Reading a nanobody interface on a bacterial OB-fold protein

A threonine on one strand of the target stood out in this site, because the binder made hydrogen bonds to both its backbone and its side chain. The target was a bacterial OB-fold domain-containing protein, and the binder was a 126-residue nanobody, numbered sequentially rather than by an antibody scheme. All structures and binding outcomes here were computed, and none was checked by experiment.

Target sequence: MPAEDSAEKPLIQLREILSQTAEKGDATISGVVIKRISPGNYLIHDGTGTLEVDIPHHKLPPGGLLPHTPIRLQGVIQHDGNESLEIDVDTIHWSF

Starting nanobody: QVQLQESGGGLVQAGGSLTLSCAVSGLISSINGVGWFRQAPGKEREFVAAIGWRDGSTYYTDSVKGRFTISRDNAKNTVFLQMNSLKPEDTAVYYCAADLHVGPRSVDNEVYYIYWGQGTQVTVSS

A model of the two together, with the target as the first chain:
């Protein structure tokens, strides 16, 4: 039983967003941290693509997230106002 | 998931021309674009040019505008970099790389390119 995940949000791969086959709505991305790009902004990959996420300071451990840290993102897949899909992250889990 | 293989590098005299090829295979339906980067001895790797996979839009660093042309052969999933009026400053290892980034990004920032070729050497002699 995957007690660490929100059972309410389907697990998807970033390639599904890239290929335009992802359904808009709730989603989970399971991946790892590549690097911090700027304060509060992290580059993540799941082996099929990459994603930038903004993580509010109060959610981060001291010193931020390290490269290769397993990370699970939960949020909503939506359009960014034009045609590109994005995920609006609302829940972040790290340290599996 | 995506493999890239460069070819076409070599030794050329200043003022000459060379065409680099990048064969792209694997999960190509997820690619946003392909970029060329280069690294000269003792320098950081830098952006050269990029082409959008679906819309064909092109981007160039200032130092190569008017001399280099990036293009794609849709039938063969091959990206080309035509390099004209070559200068000794163009000497570098040239890498092609695939952009599989979800969301906004700068096409000239290598951080957004997750799959890379092994590189091909271009040497421009005086």
């Amino acid at each position: 039983m995957p007690a660490e995940d929100s059972a309410e949000k389907p697990l998807i791969q970033l390639r599904e967003i890239l290929s335009q086959t992802a359904e808009k709505g709730d989603a989970t991305i399971s991946g790892v941290v590549i690097k911090r790009i700027s304060p509060g902004n992290y580059l993540i990959h799941d082996g099929t693509g990459t994603l930038e996420v903004d993580i509010p300071h109060h959610k981060l451990p001291p010193g931020g997230l390290l490269p290769h840290t397993p990370i699970r993102l939960q949020g909503v897949i939506q359009h960014d106002g034009n045609e590109s899909l994005e995920i609006d992250v609302d829940t972040i889990h790290w340290s599996f | 998931q995506v493999q890239l293989q460069e070819s076409g590098g070599g030794l050329v005299q200043a003022g000459g021309s060379l065409t680099l090829s990048c064969a792209v295979s694997g999960l190509i339906s997820s690619i946003n674009g392909v970029g060329w980067f280069r690294q000269a001895p003792g320098k950081e790797r830098e952006f050269v040019a990029a082409i959008g996979w679906r819309d064909g839009s092109t981007y160039y660093t200032d130092s190569v505008k008017g001399r280099f042309t990036i293009s794609r052969d849709n039938a063969k999933n091959t990206v080309f970099l035509q390099m004209n009026s070559l200068k000794p400053e163009d000497t570098a290892v040239y890498y092609c790389a695939a952009d599989l980034h979800v969301g906004p990004r700068s096409v000239d920032n290598e951080v957004y390119y997750i799959y890379w070729g092994q590189g091909t050497q271009v040497t421009v002699s005086s």

That threonine was the target's Thr50. The nanobody's CDR3 ran alongside it, with Leu100 and Val102 pairing backbone to backbone with it and His101 adding a hydrogen bond. The nanobody's CDR1 lay against a target helix carrying Arg15 and Leu18. Each step mutated the best design so far, called the reference, and was compared with it.

Step 1, R54Y+V102A, gave a far poorer predicted binder. In CDR2, Arg54 had hydrogen-bonded to the backbone of the target's Leu18, while Val102 had nestled among the target's Leu14, Ile17, Leu18 and Leu51. The variant could not be placed reliably. Tyrosine lacks arginine's charged group and alanine fills less of a hydrophobic hollow, so either mutation could have been responsible.

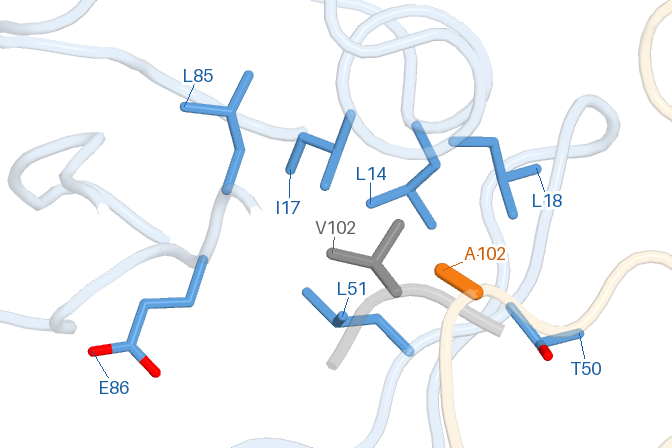
V102A near the target's Leu14, Ile17, Leu18 and Leu51, with the old side chain gray, the new one orange and target residues blue. The close-ups each come from a single predicted structure, whose polar contacts are dashed; the discussion ignores those that don't recur across predictions.

In step 2, N32F+V102M, computed binding went down sharply. Asn32 of CDR1 had only grazed the target's Leu18, and no dependable pose emerged after the mutations. Methionine is hydrophobic but longer than valine and unbranched, so it may have fitted the hollow badly, although the added phenylalanine could equally have interfered.

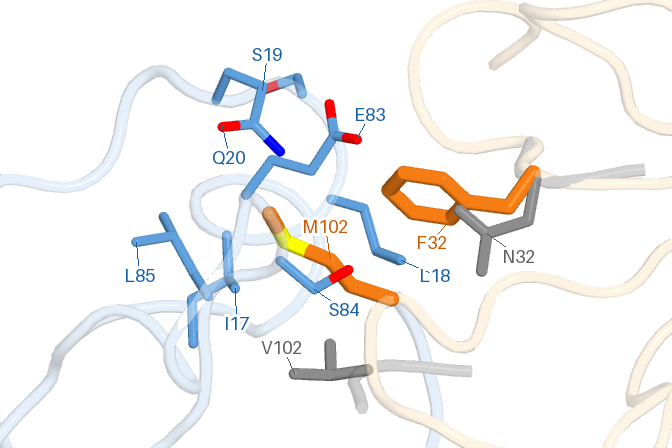
N32F+V102M laid onto the reference pose, near the target's Ile17, Leu18 and Ser19.

Step 3, L100H+Y112N, was predicted to be very harmful. Leu100 had rested on the target's Leu18, and Tyr112 of CDR3 had covered the target's Leu43 and hydrogen-bonded to its Glu52. The new binding mode was uncertain. Both replacements were more polar, which plausibly weakened packing against these leucines.

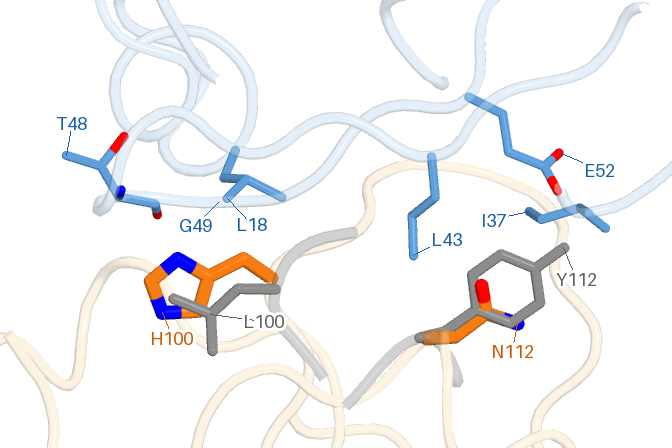
L100H+Y112N laid onto the reference pose, near the target's Leu18, Leu43 and Glu52.

With P104G in step 4, the nanobody was predicted to bind much more weakly. Pro104 had scarcely reached the target's Glu52, so contacts did not explain why the variant lacked a trustworthy pose. Proline restricts the backbone and glycine frees it, suggesting that this residue had held CDR3 in shape.

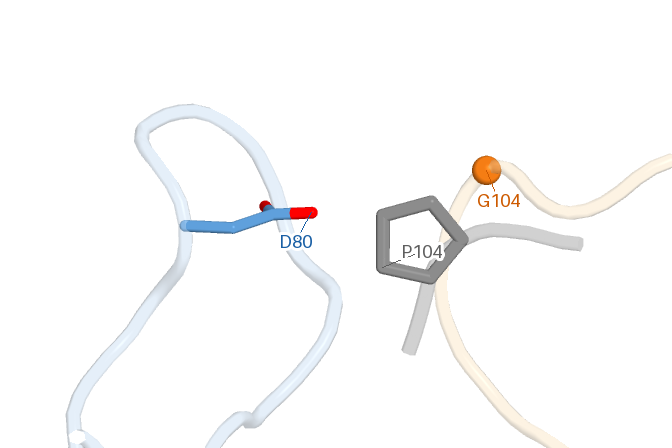
P104G laid onto the reference pose, with the target's Asp80.

Step 5, L100Q+Y112I, produced a poorer predicted binder. Gln100 retained leucine's contact with the target's Leu18 and the backbone bond to its Thr50. Ile112, lacking a hydroxyl, lost the bond to the target's Glu52 and only brushed its Leu43 and Thr50. The nanobody's Asn32 gained packing on Leu18, but its Tyr115 lost a bond to the target's Gly47 backbone. The contacts pointed toward position 112, though neither mutation was tested alone.

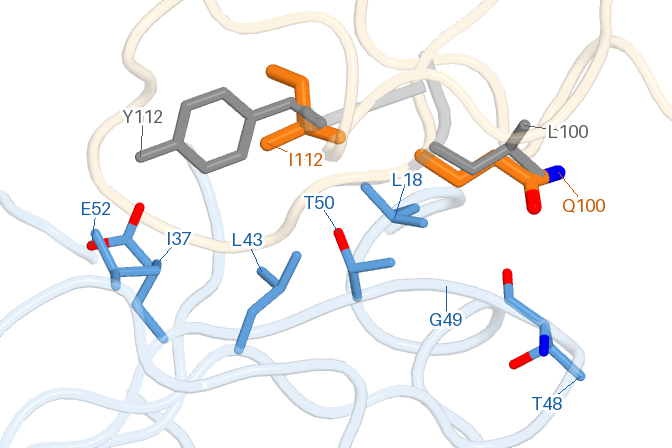
L100Q+Y112I beside the target's Leu18, Leu43, Thr50 and Glu52.

Computed binding fell steeply in step 6, with N32D+V111L. Val111 of CDR3 had leaned on the target's Leu43, and Asn32 had been at the fringe of the interface. One mutation added negative charge and the other bulk, but with no convincing pose, the cause remained open.

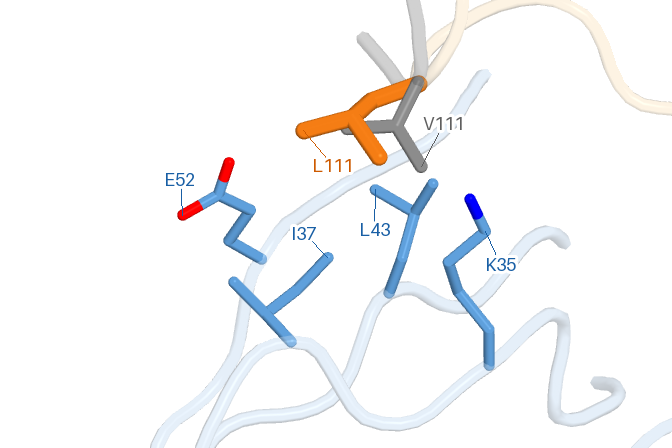
V111L near the target's Lys35, Ile37, Leu43 and Glu52.

Step 7, S30W, was predicted to be strongly harmful. Ser30 of CDR1 had sat against the target's Arg15 and Leu18. Tryptophan still touched Arg15 but lay on the target's Gly47 and Thr48, and the nanobody shifted. Its Pro104 gained a contact with the target's Glu83, while Gln1 and Leu27 lost Arg15 and Arg54 lost its bond to Leu18. The large ring apparently could not fit without displacing the binder.

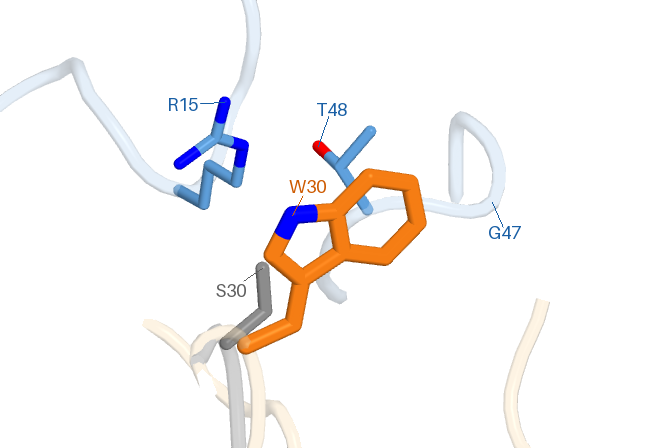
S30W with the old binder laid onto the new pose, near the target's Arg15, Gly47 and Thr48.

H101Y, in step 8, made a much poorer predicted binder. His101 had hydrogen-bonded to the target's Thr50 and lain along its Thr50, Leu51 and Glu52. The tyrosine variant had no well-defined pose. Histidine offers hydrogen-bonding atoms within a compact ring, whereas tyrosine holds its hydroxyl farther out, probably too far for this strand.

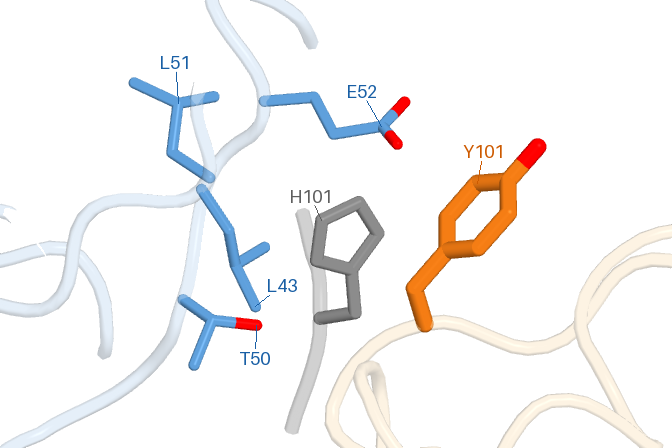
H101Y laid onto the reference pose, beside the target's Leu43, Thr50, Leu51 and Glu52.

In step 9, S30R+L100F, the design was predicted to bind far more weakly. Both original residues had touched the target's Leu18, and their larger replacements left the pose unresolved. Crowding was a reasonable inference, and the new arginine might also have been repelled by the target's Arg15.

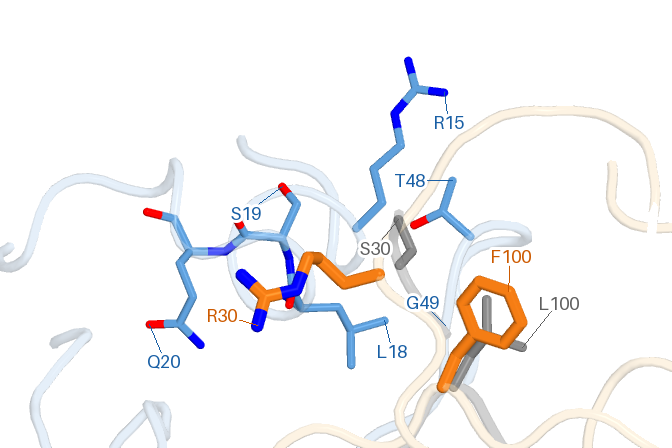
S30R+L100F laid onto the reference pose, near the target's Arg15, Leu18 and Ser19.

Step 10, S30G+I114Y, gave a better predicted binder. In CDR3, Ile114 had packed against the target's His45 and Thr50. Tyr114 kept those contacts, reached the target's Gly47 and added a hydrogen bond to His45, which isoleucine's side chain cannot make. Gly30 only skimmed the target's Leu18 and Ser19, and the nanobody's Gln1 lost its bond to Arg15. The tyrosine offered the more visible explanation, but the credit could not be divided. Both mutations entered the reference.

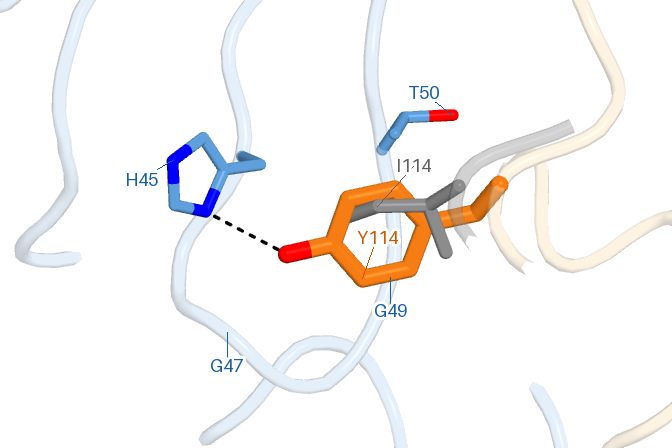
I114Y against the target's His45, Gly47, Gly49 and Thr50.

In step 11, L27N, computed binding went up. Leu27 of CDR1 had simply packed against the target's Arg15. Asn27 instead made a backbone hydrogen bond with it, as did the nanobody's Ser29, and Leu100 now packed on the same arginine. The smaller, polar residue seemed to let the loop settle around this charged side chain. The reference now included L27N.

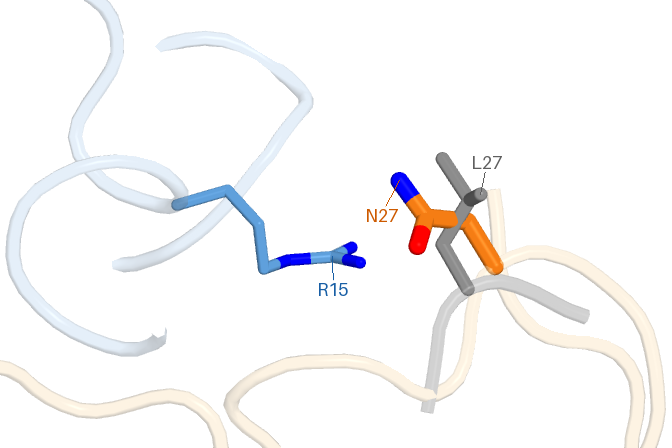
L27N beside the target's Arg15.

Step 12, G30D, was predicted to do great harm. Gly30 had lightly touched the target's Arg15, Leu18 and Ser19, and aspartate left no credible pose. A negative charge might have seemed a good partner for Arg15, but as with tryptophan, there was probably too little room.

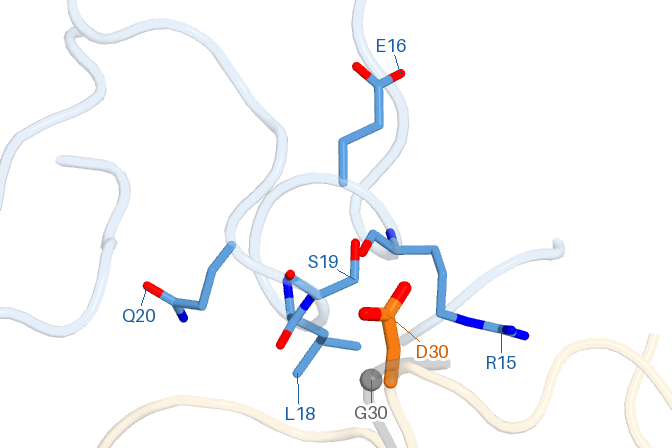
G30D laid onto the reference pose, near the target's Arg15, Glu16, Leu18 and Ser19.

Step 13, Y114V+Y115R, yielded a far poorer predicted binder. The two tyrosines had hydrogen-bonded to the target's His45 and Gly47 backbone, respectively, and without them the placement was unreliable. Valine could not reproduce the first bond, and arginine brought positive charge toward the target's Arg15, so either might have mattered.

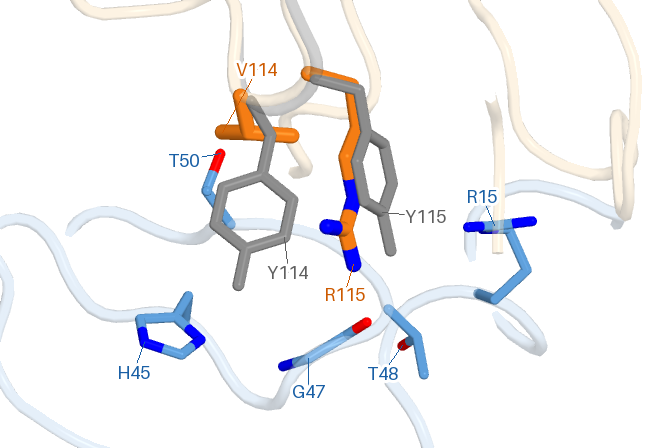
Y114V+Y115R laid onto the reference pose, near the target's Arg15, His45, Gly47 and Thr50.

With S29Q+G30M in step 14, computed binding dropped a long way. Ser29 had made a backbone bond with the target's Arg15, and Gly30 had lain close to the helix. The variant found no secure pose. Two longer side chains may have pushed CDR1 away, although their effects were not separated.

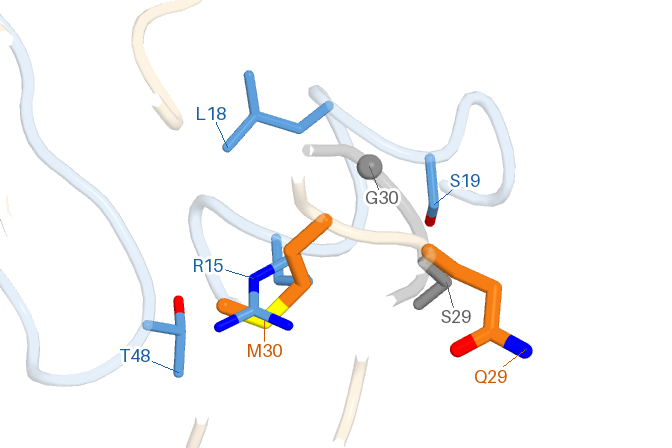
S29Q+G30M laid onto the reference pose, near the target's Arg15, Leu18, Ser19 and Thr48.

After N27W in step 15, the nanobody was predicted to bind more weakly. Trp27 spread over the target's Arg15, Leu18 and Ser19, but the backbone bonds from positions 27 and 29 to Arg15 disappeared, as did Leu100's contact with it. Like the original leucine, tryptophan supplied packing where a loop arranged for hydrogen bonding seemed to serve better.

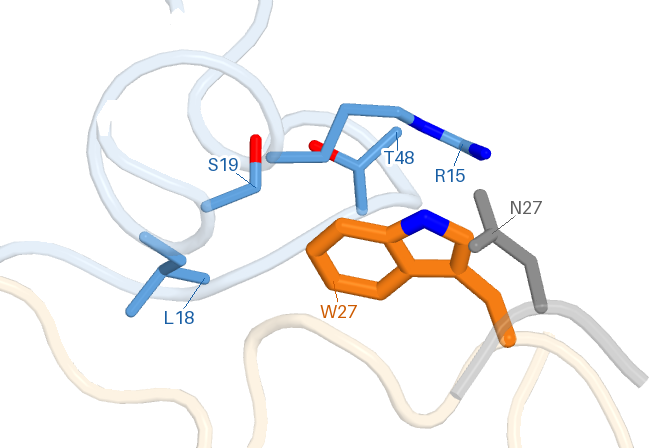
N27W beside the target's Arg15, Leu18, Ser19 and Thr48.

Step 16, G30K, was predicted to be severely harmful. Glycine's light contact with the target helix gave way to an undetermined pose. Lysine might have been repelled by the target's Arg15, but aspartate and tryptophan had also fared badly here, making size the likelier common cause.

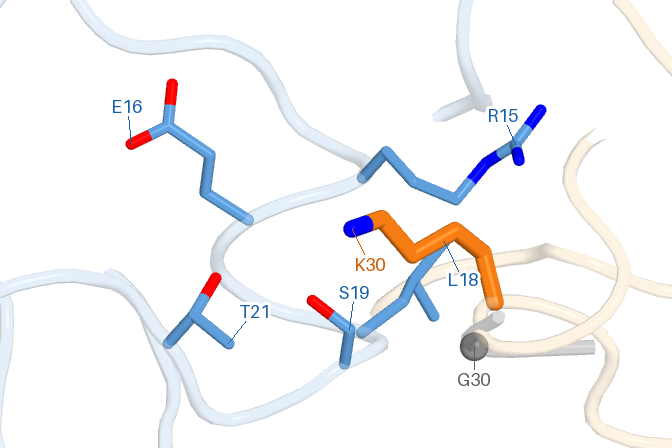
G30K laid onto the reference pose, near the target's Arg15, Glu16, Leu18 and Ser19.

The best design was the reference from step 11, carrying L27N+S30G+I114Y. It was a far better predicted binder than the starting nanobody, and its interface was modelled with confidence.

Final nanobody: QVQLQESGGGLVQAGGSLTLSCAVSGNISGINGVGWFRQAPGKEREFVAAIGWRDGSTYYTDSVKGRFTISRDNAKNTVFLQMNSLKPEDTAVYYCAADLHVGPRSVDNEVYYYYWGQGTQVTVSS

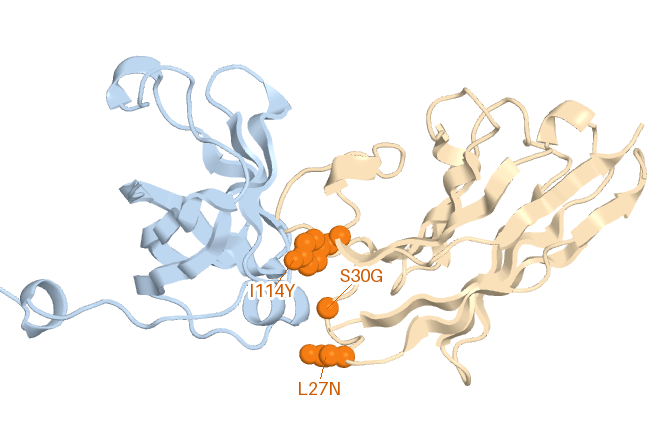
The final complex, with the target pale blue, the nanobody pale orange and the side chains that differ from the start as orange spheres.

The predictions favored a binder whose CDR3 paired with the backbone of the target's Thr50. On the nanobody, that meant Leu100 against the target's Arg15 and Leu18, a compact hydrogen-bonding histidine at 101, valine at 102 in the hydrophobic hollow, and proline at 104, probably for loop shape. Tyrosines at 112, 114 and 115 supplied hydrogen bonds to the target's Glu52, His45 and Gly47. The evidence for positions 100, 102, 112, 114 and 115 was less direct, since they were only mutated in pairs.

In CDR1, the predictions favored small residues: asparagine at 27 and serine at 29, with their backbones bonded to the target's Arg15, and glycine at 30. They argued against large hydrophobic residues at 27, anything bigger than serine at 30 whatever its charge, tyrosine at 101 and glycine at 104.